Designing an antibody against a Marinomonas phage tail assembly protein

How do you grip a surface where positive and negative side chains crowd around small hydrophobic patches? Every polar group a binder buries gives up water and needs a new partner. That was the problem an antibody Fv faced on a phage tail assembly protein from Marinomonas.

The target sequence: MSKELLKEKEVALSDGRIVKVRKPKLRDIRIHFSEPNLEERQIAIVGTLAQMTVDELDALDYDDFILLKDTAESFLSSTGAVA

The starting design: VH: EVKLEESGGGLVQPGGSLKLSCAASGFTFDDYGMSWVRQTPDKRLELVAATYGGGSETYYPDSVKGRFTISRDRAKNTLYLQMSSLKSEDTAMYYCTRGGGYNRNTFEYWGQGTLVTVSA VL: DIVMTQSQKFMSTSVGDRVTVTCKASQNIYYHLAWYQQKPGQSPKGLIYSADDRFSGVPDRFIGSGSGTDFTLTISNVQSGDLAEYFCQQFYSRPLTFGAGTKLELK

Computed backbone of the complex, before any changes:
Amino acid sequence: MSKELLKEKEVALSDGRIVKVRKPKLRDIRIHFSEPNLEERQIAIVGTLAQMTVDELDALDYDDFILLKDTAESFLSSTGAVA
Amino acid sequence: EVKLEESGGGLVQPGGSLKLSCAASGFTFDDYGMSWVRQTPDKRLELVAATYGGGSETYYPDSVKGRFTISRDRAKNTLYLQMSSLKSEDTAMYYCTRGGGYNRNTFEYWGQGTLVTVSA
Amino acid sequence: DIVMTQSQKFMSTSVGDRVTVTCKASQNIYYHLAWYQQKPGQSPKGLIYSADDRFSGVPDRFIGSGSGTDFTLTISNVQSGDLAEYFCQQFYSRPLTFGAGTKLELK
């Protein structure tokens, strides 16, 4: 049984907004290494993957931002195959 | 098959009003961010109004805030731009745009545009 | 406001060439950059988003690159239909801003 890899996931935010978050590329992970400020790094990664401005991210409920961040991180799961 | 058709442009005197329409087809209207972007005679581009897919929040830059209003008629798959207190610097080609998804920050598809000329 | 600078207003090329259009941001915008193509007498269309991702249907000869403040759009094997004006746009912070454009012409 083959598995399908998702290239993007949809996230419903608490304000009714639907956001598509694409799978990170290596370049998106490299933002982590090139930006020493953790908060700026997370904002840059999430903003790129979701095509959101910093103004939009700053205006989110914190739980909504965490949902976006966790969705981006979910692509990095090591499970690969069905257990 | 994404289609965006603008209408409602024309010649108007300073202080006047116009309402632009954009008939949309070929996609699920509510799933996409939509915007109005204008191109002035010197070819410069400026976002003037935007709204999210899946929500109702709107955005306007300071240059038009309080004078322009974006809205959707979801039953008719139509985006509107109500313009009031028009100035000569509002003269431009006005494009209806659709984002690549629910966001309103990139502009994948553009209509053919409708010309607004504001002159005394 | 973030200023997007396209230092070349005009560029000359020939069909079959490789050409590079540049765009510079006035501050770090990471990968929050898009490119648009406007052919003569037509409306713009999306080419590239997030610095190097092509919109659906865009030929792979259009290659976006860069990060931070310095970005390029490279067109390999230029075709006559690629003779157009190219605009960059940042979406890092509001207001969203565009470059003034680079017009690609035949030699």

All structures and binding effects here were computed, not measured. HC and LC mark the antibody's heavy and light chains, residues without a prefix belong to the target, and numbering runs sequentially along each chain. Each variant was built on the best design so far.

The first variant combined HC Gly54→Ile, LC Tyr31→Ser and LC His32→Arg. The glycine had grazed Gly16 and Arg17, the tyrosine had rested on Arg27 and Ile31, and the histidine on Ala44, Gly47 and Thr48. All told, this variant was predicted to bind more weakly. LC Arg32 found backbone hydrogen bonds, but LC Ser31 hardly reached its neighbors, so lost packing may have been the cost.

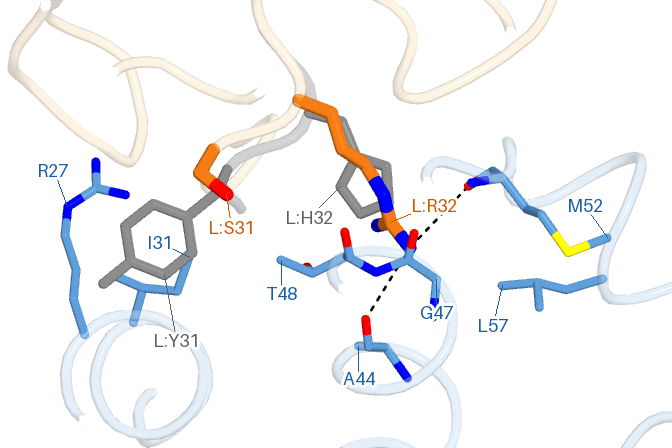
LC His32→Arg and LC Tyr31→Ser near Arg27, Ile31 and Gly47, with old side chains gray, new ones orange and target residues blue. The close-ups each come from a single predicted structure, whose polar contacts are dashed; the discussion ignores those that don't recur across predictions.

Next came HC Asn103→Leu and LC Tyr92→Arg, replacing residues that lay against Gln51 and Val54, respectively. These swaps shifted predicted binding unfavorably. The leucine met Val19 and Met52, and the arginine formed a salt bridge with Glu40, apparently too little to repay the packing surrendered.

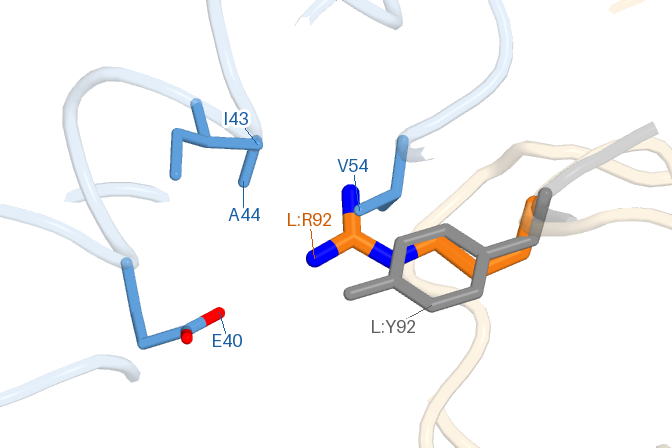
LC Tyr92→Arg near Glu40 and Val54.

HC Tyr52→Phe changed a residue hydrogen-bonded to Arg17 and Glu56, while LC Leu96→Tyr changed one that brushed Thr53. Here was the deal: predicted binding was far worse. The complex could not be modelled reliably, leaving no contacts to explain why.

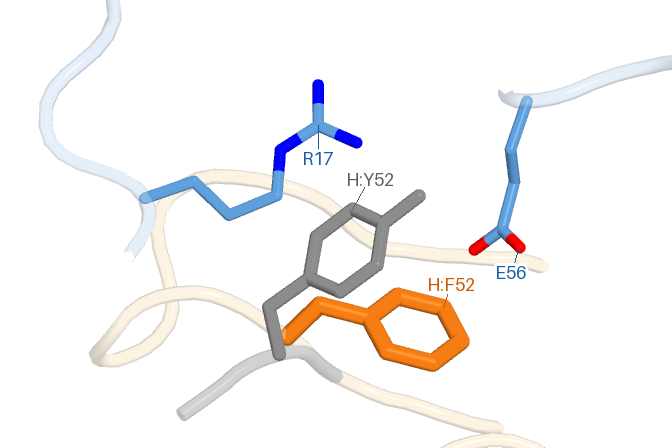
HC Tyr52→Phe beside Arg17 and Glu56, overlaid on the earlier pose.

LC Ser50→Gln came with LC Phe91→Gly. The serine's backbone had hydrogen-bonded to Arg27, and the phenylalanine had leaned on Gln51. With both in place, predicted binding rose, and they were kept. LC Gln50 bonded to the Thr48 backbone and lay against Gln51, perhaps using its longer reach to cover for the missing ring.

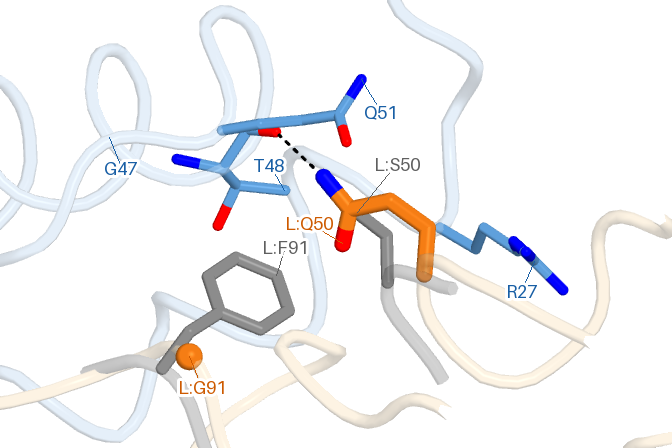
LC Ser50→Gln and LC Phe91→Gly near Arg27, Thr48 and Gln51.

LC Asp52→Gln altered a salt-bridge partner of Arg27, and LC Gly91→Lys a residue skimming Met52 and Thr53. Altogether, the variant was predicted to bind much more weakly. No dependable structure emerged, though a more positive light chain may have suited this partly basic surface poorly.

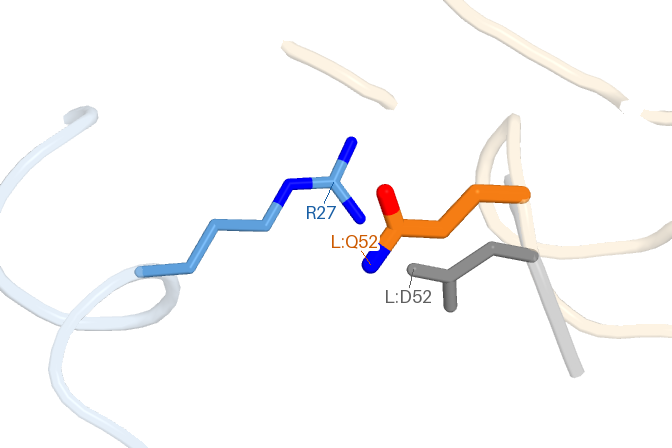
LC Asp52→Gln beside Arg27.

HC Asn105→Arg was paired with LC Arg94→Tyr. The asparagine had hydrogen-bonded to Glu56 and the Gln51 backbone, while LC Arg94 had touched Asp55 and paired with Glu56. The swaps shifted predicted binding sharply for the worse. The binding geometry was uncertain, but disturbing both partners of Glu56 was a plausible cause.

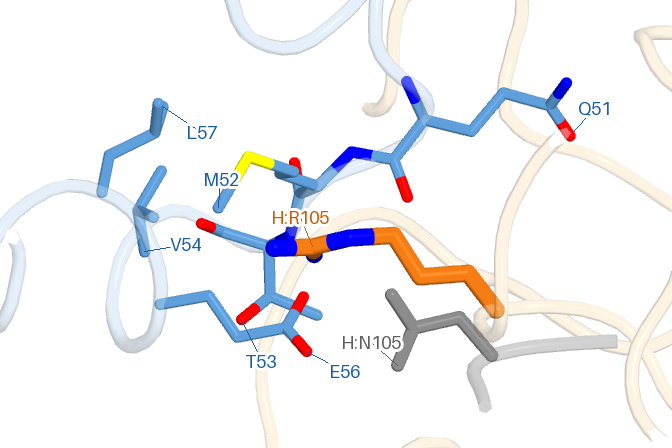
HC Asn105→Arg near Gln51 and Glu56, overlaid on the earlier pose.

HC Gly53→Asp and HC Tyr102→His replaced a glycine grazing Arg17 and Ile18 and a tyrosine resting on Ile18. The upshot was better predicted binding, and both were carried forward. HC His102 hydrogen-bonded to Glu8 and, through its backbone, to Gln51, while HC Asp53 stayed peripheral. Those bonds may have outweighed HC Tyr52 losing its own and HC Arg104 approaching the like-charged Arg17.

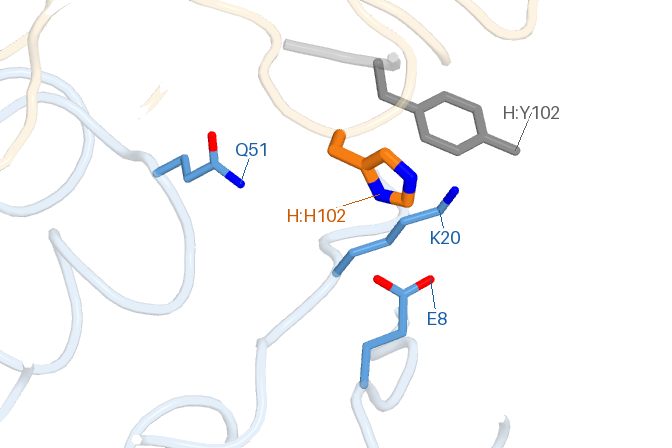
HC Tyr102→His near Glu8, Lys20 and Gln51, with the old binder overlaid on the new pose.

HC Gly101→Lys came with LC Tyr49→Asp. The glycine's backbone had bonded to Lys20, and the framework tyrosine had brushed Arg22 and Gln51. With these in place, modelled binding fell. The antibody shifted, the lysine only skimmed Gln51 and the aspartate found no lasting partner. The loop may have needed glycine's flexibility.

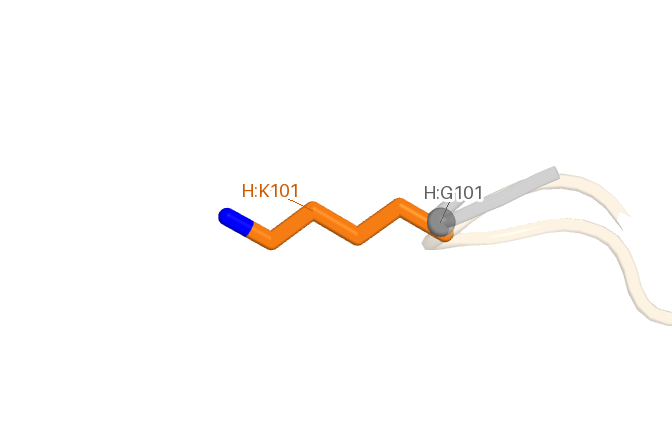
HC Gly101→Lys, with the old binder overlaid on the new pose.

HC Asn105→Asp changed the amide linking Gln51 and Glu56, and LC Tyr30→Phe the ring lying on Ile31, His32 and Ala44. Overall, the variant was predicted to bind far more weakly. Without a trustworthy structure, repulsion between the new aspartate and Glu56 remained a reasonable guess.

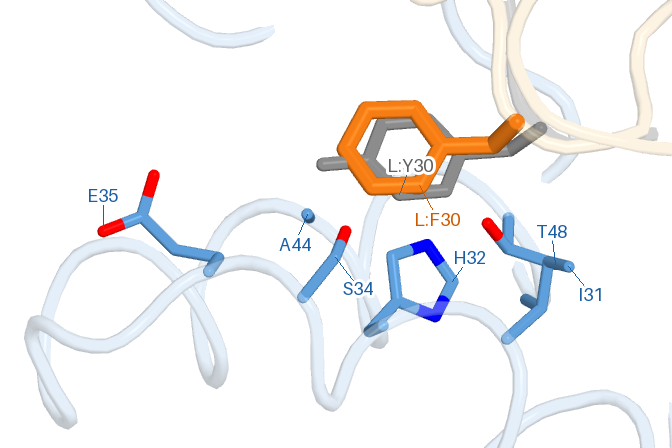
LC Tyr30→Phe near Ile31, His32 and Ala44.

LC Tyr49→Asp returned, now with LC Tyr92→Phe. The first tyrosine had grazed Arg22 and Gln51, and the second had held Val54. Placed in the best design so far, they moved predicted binding steeply downward. LC Phe92 kept its hold, LC Asp49 had no steady partner, and LC Asp53 lost its salt bridge to Arg22. These changes hardly explained so large a drop.

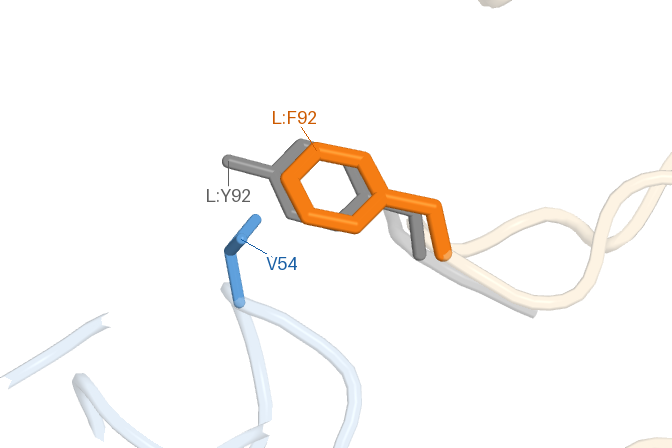
LC Tyr92→Phe beside Val54.

Another variant joined LC Tyr31→Met, LC Asp52→Tyr and LC Gly91→Tyr. The old residues had, in order, covered Arg27 and Ile31, paired with Arg27, and brushed Thr53. The computed verdict was better binding, and all three stayed. LC Met31 nestled against Asp28, Ile31 and Thr48, LC Tyr52 lay on Arg27, and LC Tyr91 made only glancing contact. With LC Tyr49 also settling on Gln51, broader packing probably made up for the salt bridge.

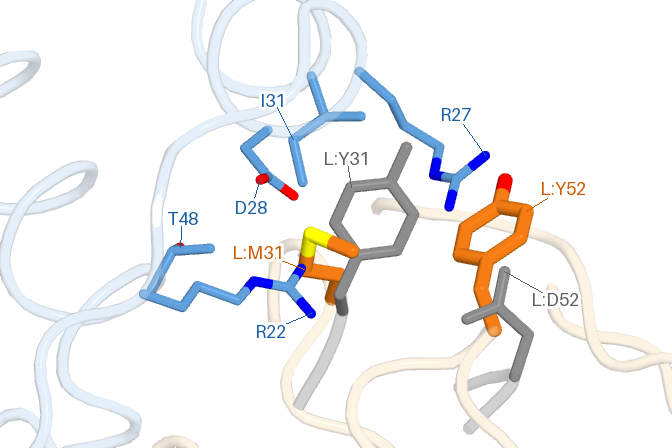
LC Tyr31→Met and LC Asp52→Tyr near Arg27, Asp28, Ile31 and Thr48.

HC Asp53→Asn, HC Gly101→Pro and LC Tyr52→Arg followed. The aspartate had skimmed Arg17 and Ile18, the glycine had lacked a steady partner, and the tyrosine had covered Arg27. With these in place, predicted binding plunged. The antibody shifted, and although HC Asn53 bonded to the Ile18 backbone, LC Arg52 sat beside Arg27. Repulsion there, or a proline-stiffened loop, could have been responsible.

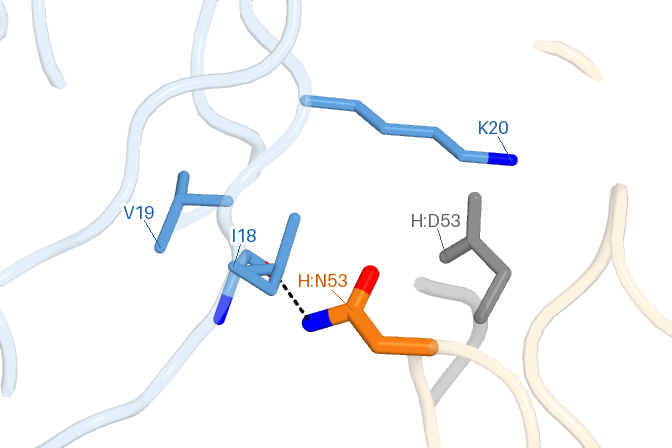
HC Asp53→Asn near Ile18, Val19 and Lys20, with the old binder overlaid on the new pose.

HC Arg104→Thr replaced the positive charge near Arg17, and LC Tyr92→Asp the ring on Val54. On balance, the variant was expected to bind more weakly. HC Thr104 just reached Glu56, while LC Asp92 kept the backbone bond to Val54 but lost the packing, which may have outweighed any relief from repulsion.

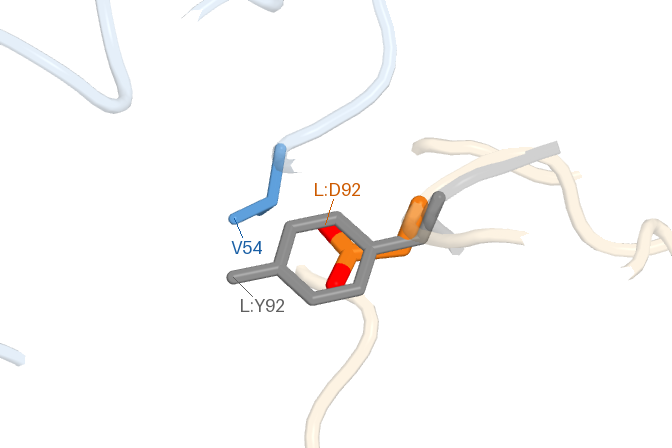
LC Tyr92→Asp beside Val54.

HC Gly54→Ser, HC Arg104→Lys and HC Asn105→Leu changed a glycine without lasting contacts, the arginine near Arg17, and the asparagine bonded to Gln51 and Glu56. Together they shifted computed binding unfavorably. The serine grazed Arg17 and the lysine's backbone bonded to Gln51. The leucine rested on Met52 and Thr53, likely a poor trade for the asparagine's hydrogen bonds.

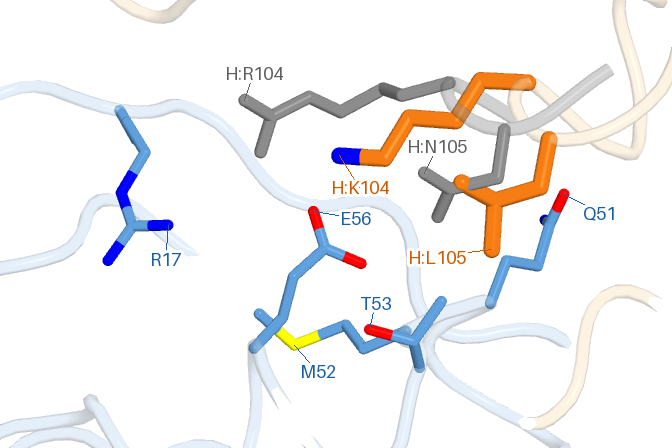
HC Asn105→Leu and HC Arg104→Lys near Gln51, Met52, Thr53 and Glu56.

HC Gly101→Lys, LC Tyr49→Ser and LC Leu96→Tyr were tried together. The glycine had held nothing steadily, the tyrosine had pressed on Gln51, and the leucine had brushed Thr53. The story here was worse predicted binding. LC Tyr96 hydrogen-bonded to Thr53, but the other two found no stable partners and HC Asn105 let go of the Gln51 backbone. A looser hold on Gln51 may have mattered most.

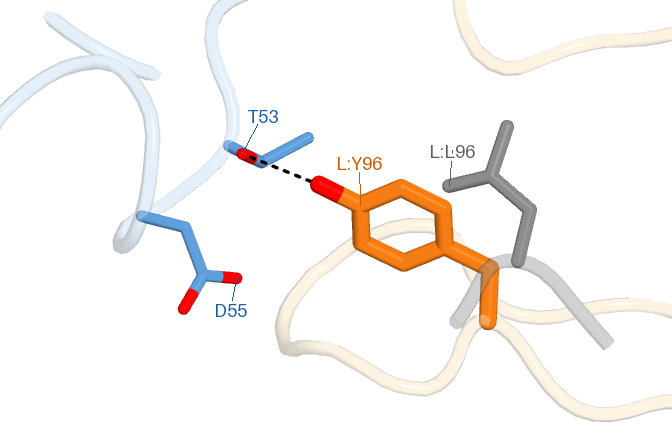
LC Leu96→Tyr near Thr53 and Asp55.

LC Tyr30→His and LC Tyr92→Trp exchanged one ring covering Ile31, His32 and Ala44 and another covering Val54. With both in place, modelled binding fell. The tryptophan kept Val54 and added Ala44, but the smaller, more polar histidine lost Ile31, possibly the more valuable contact.

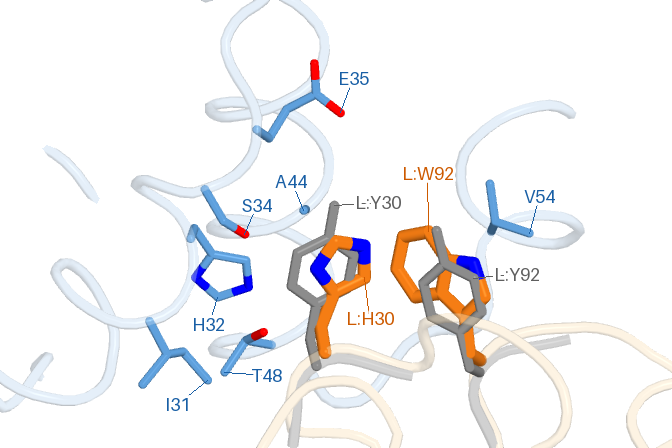
LC Tyr30→His and LC Tyr92→Trp near Ile31, His32, Ala44 and Val54.

The overall best design, predicted to bind far better than the start, carried HC Gly53→Asp, HC Tyr102→His, LC Tyr31→Met, LC Ser50→Gln, LC Asp52→Tyr and, by way of glycine, LC Phe91→Tyr.

Its sequence: VH: EVKLEESGGGLVQPGGSLKLSCAASGFTFDDYGMSWVRQTPDKRLELVAATYDGGSETYYPDSVKGRFTISRDRAKNTLYLQMSSLKSEDTAMYYCTRGGGHNRNTFEYWGQGTLVTVSA VL: DIVMTQSQKFMSTSVGDRVTVTCKASQNIYMHLAWYQQKPGQSPKGLIYQAYDRFSGVPDRFIGSGSGTDFTLTISNVQSGDLAEYFCQQYYSRPLTFGAGTKLELK

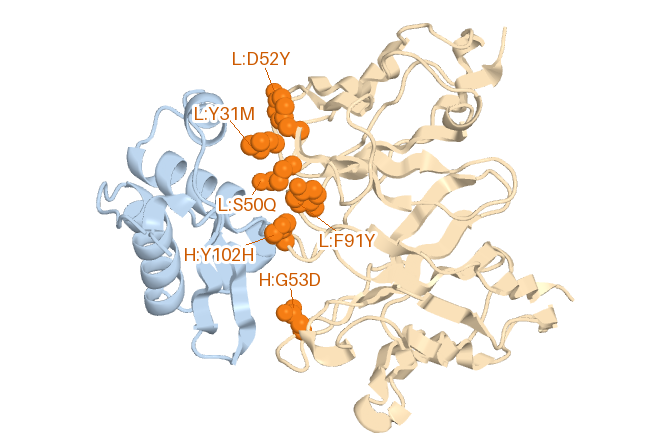
The final complex, with the target pale blue, the binder pale orange and side chains that differ from the start as orange spheres.

So what did this target want? Swaps always came in groups, so single-position preferences remained inferences. The predictions favored broad light-chain packing: LC Tyr30 and LC Met31 around Ile31, LC Tyr52 on Arg27, and LC Tyr92 on Val54. They also favored surrounding Gln51 with the ring of LC Tyr49 and the neutral amides of LC Gln50, HC Asn103 and HC Asn105, the last also bonding to Glu56. LC Asp53 supplied an acid for Arg22, while the backbones of LC Tyr92 and LC Arg94 bonded to Val54 and Asp55. HC His102 arrived with a gain, although its bonds were not evident in the final model.

The predictions disfavored variants that replaced HC Asn105 or HC Gly101, put small polar residues at LC 31 or LC 49, or set a positive charge against Arg27. Even other aromatics at LC 30 and LC 92 appeared only in losing variants. LC 91 was more forgiving of size, with glycine and tyrosine both featuring in predicted gains, though lysine did not.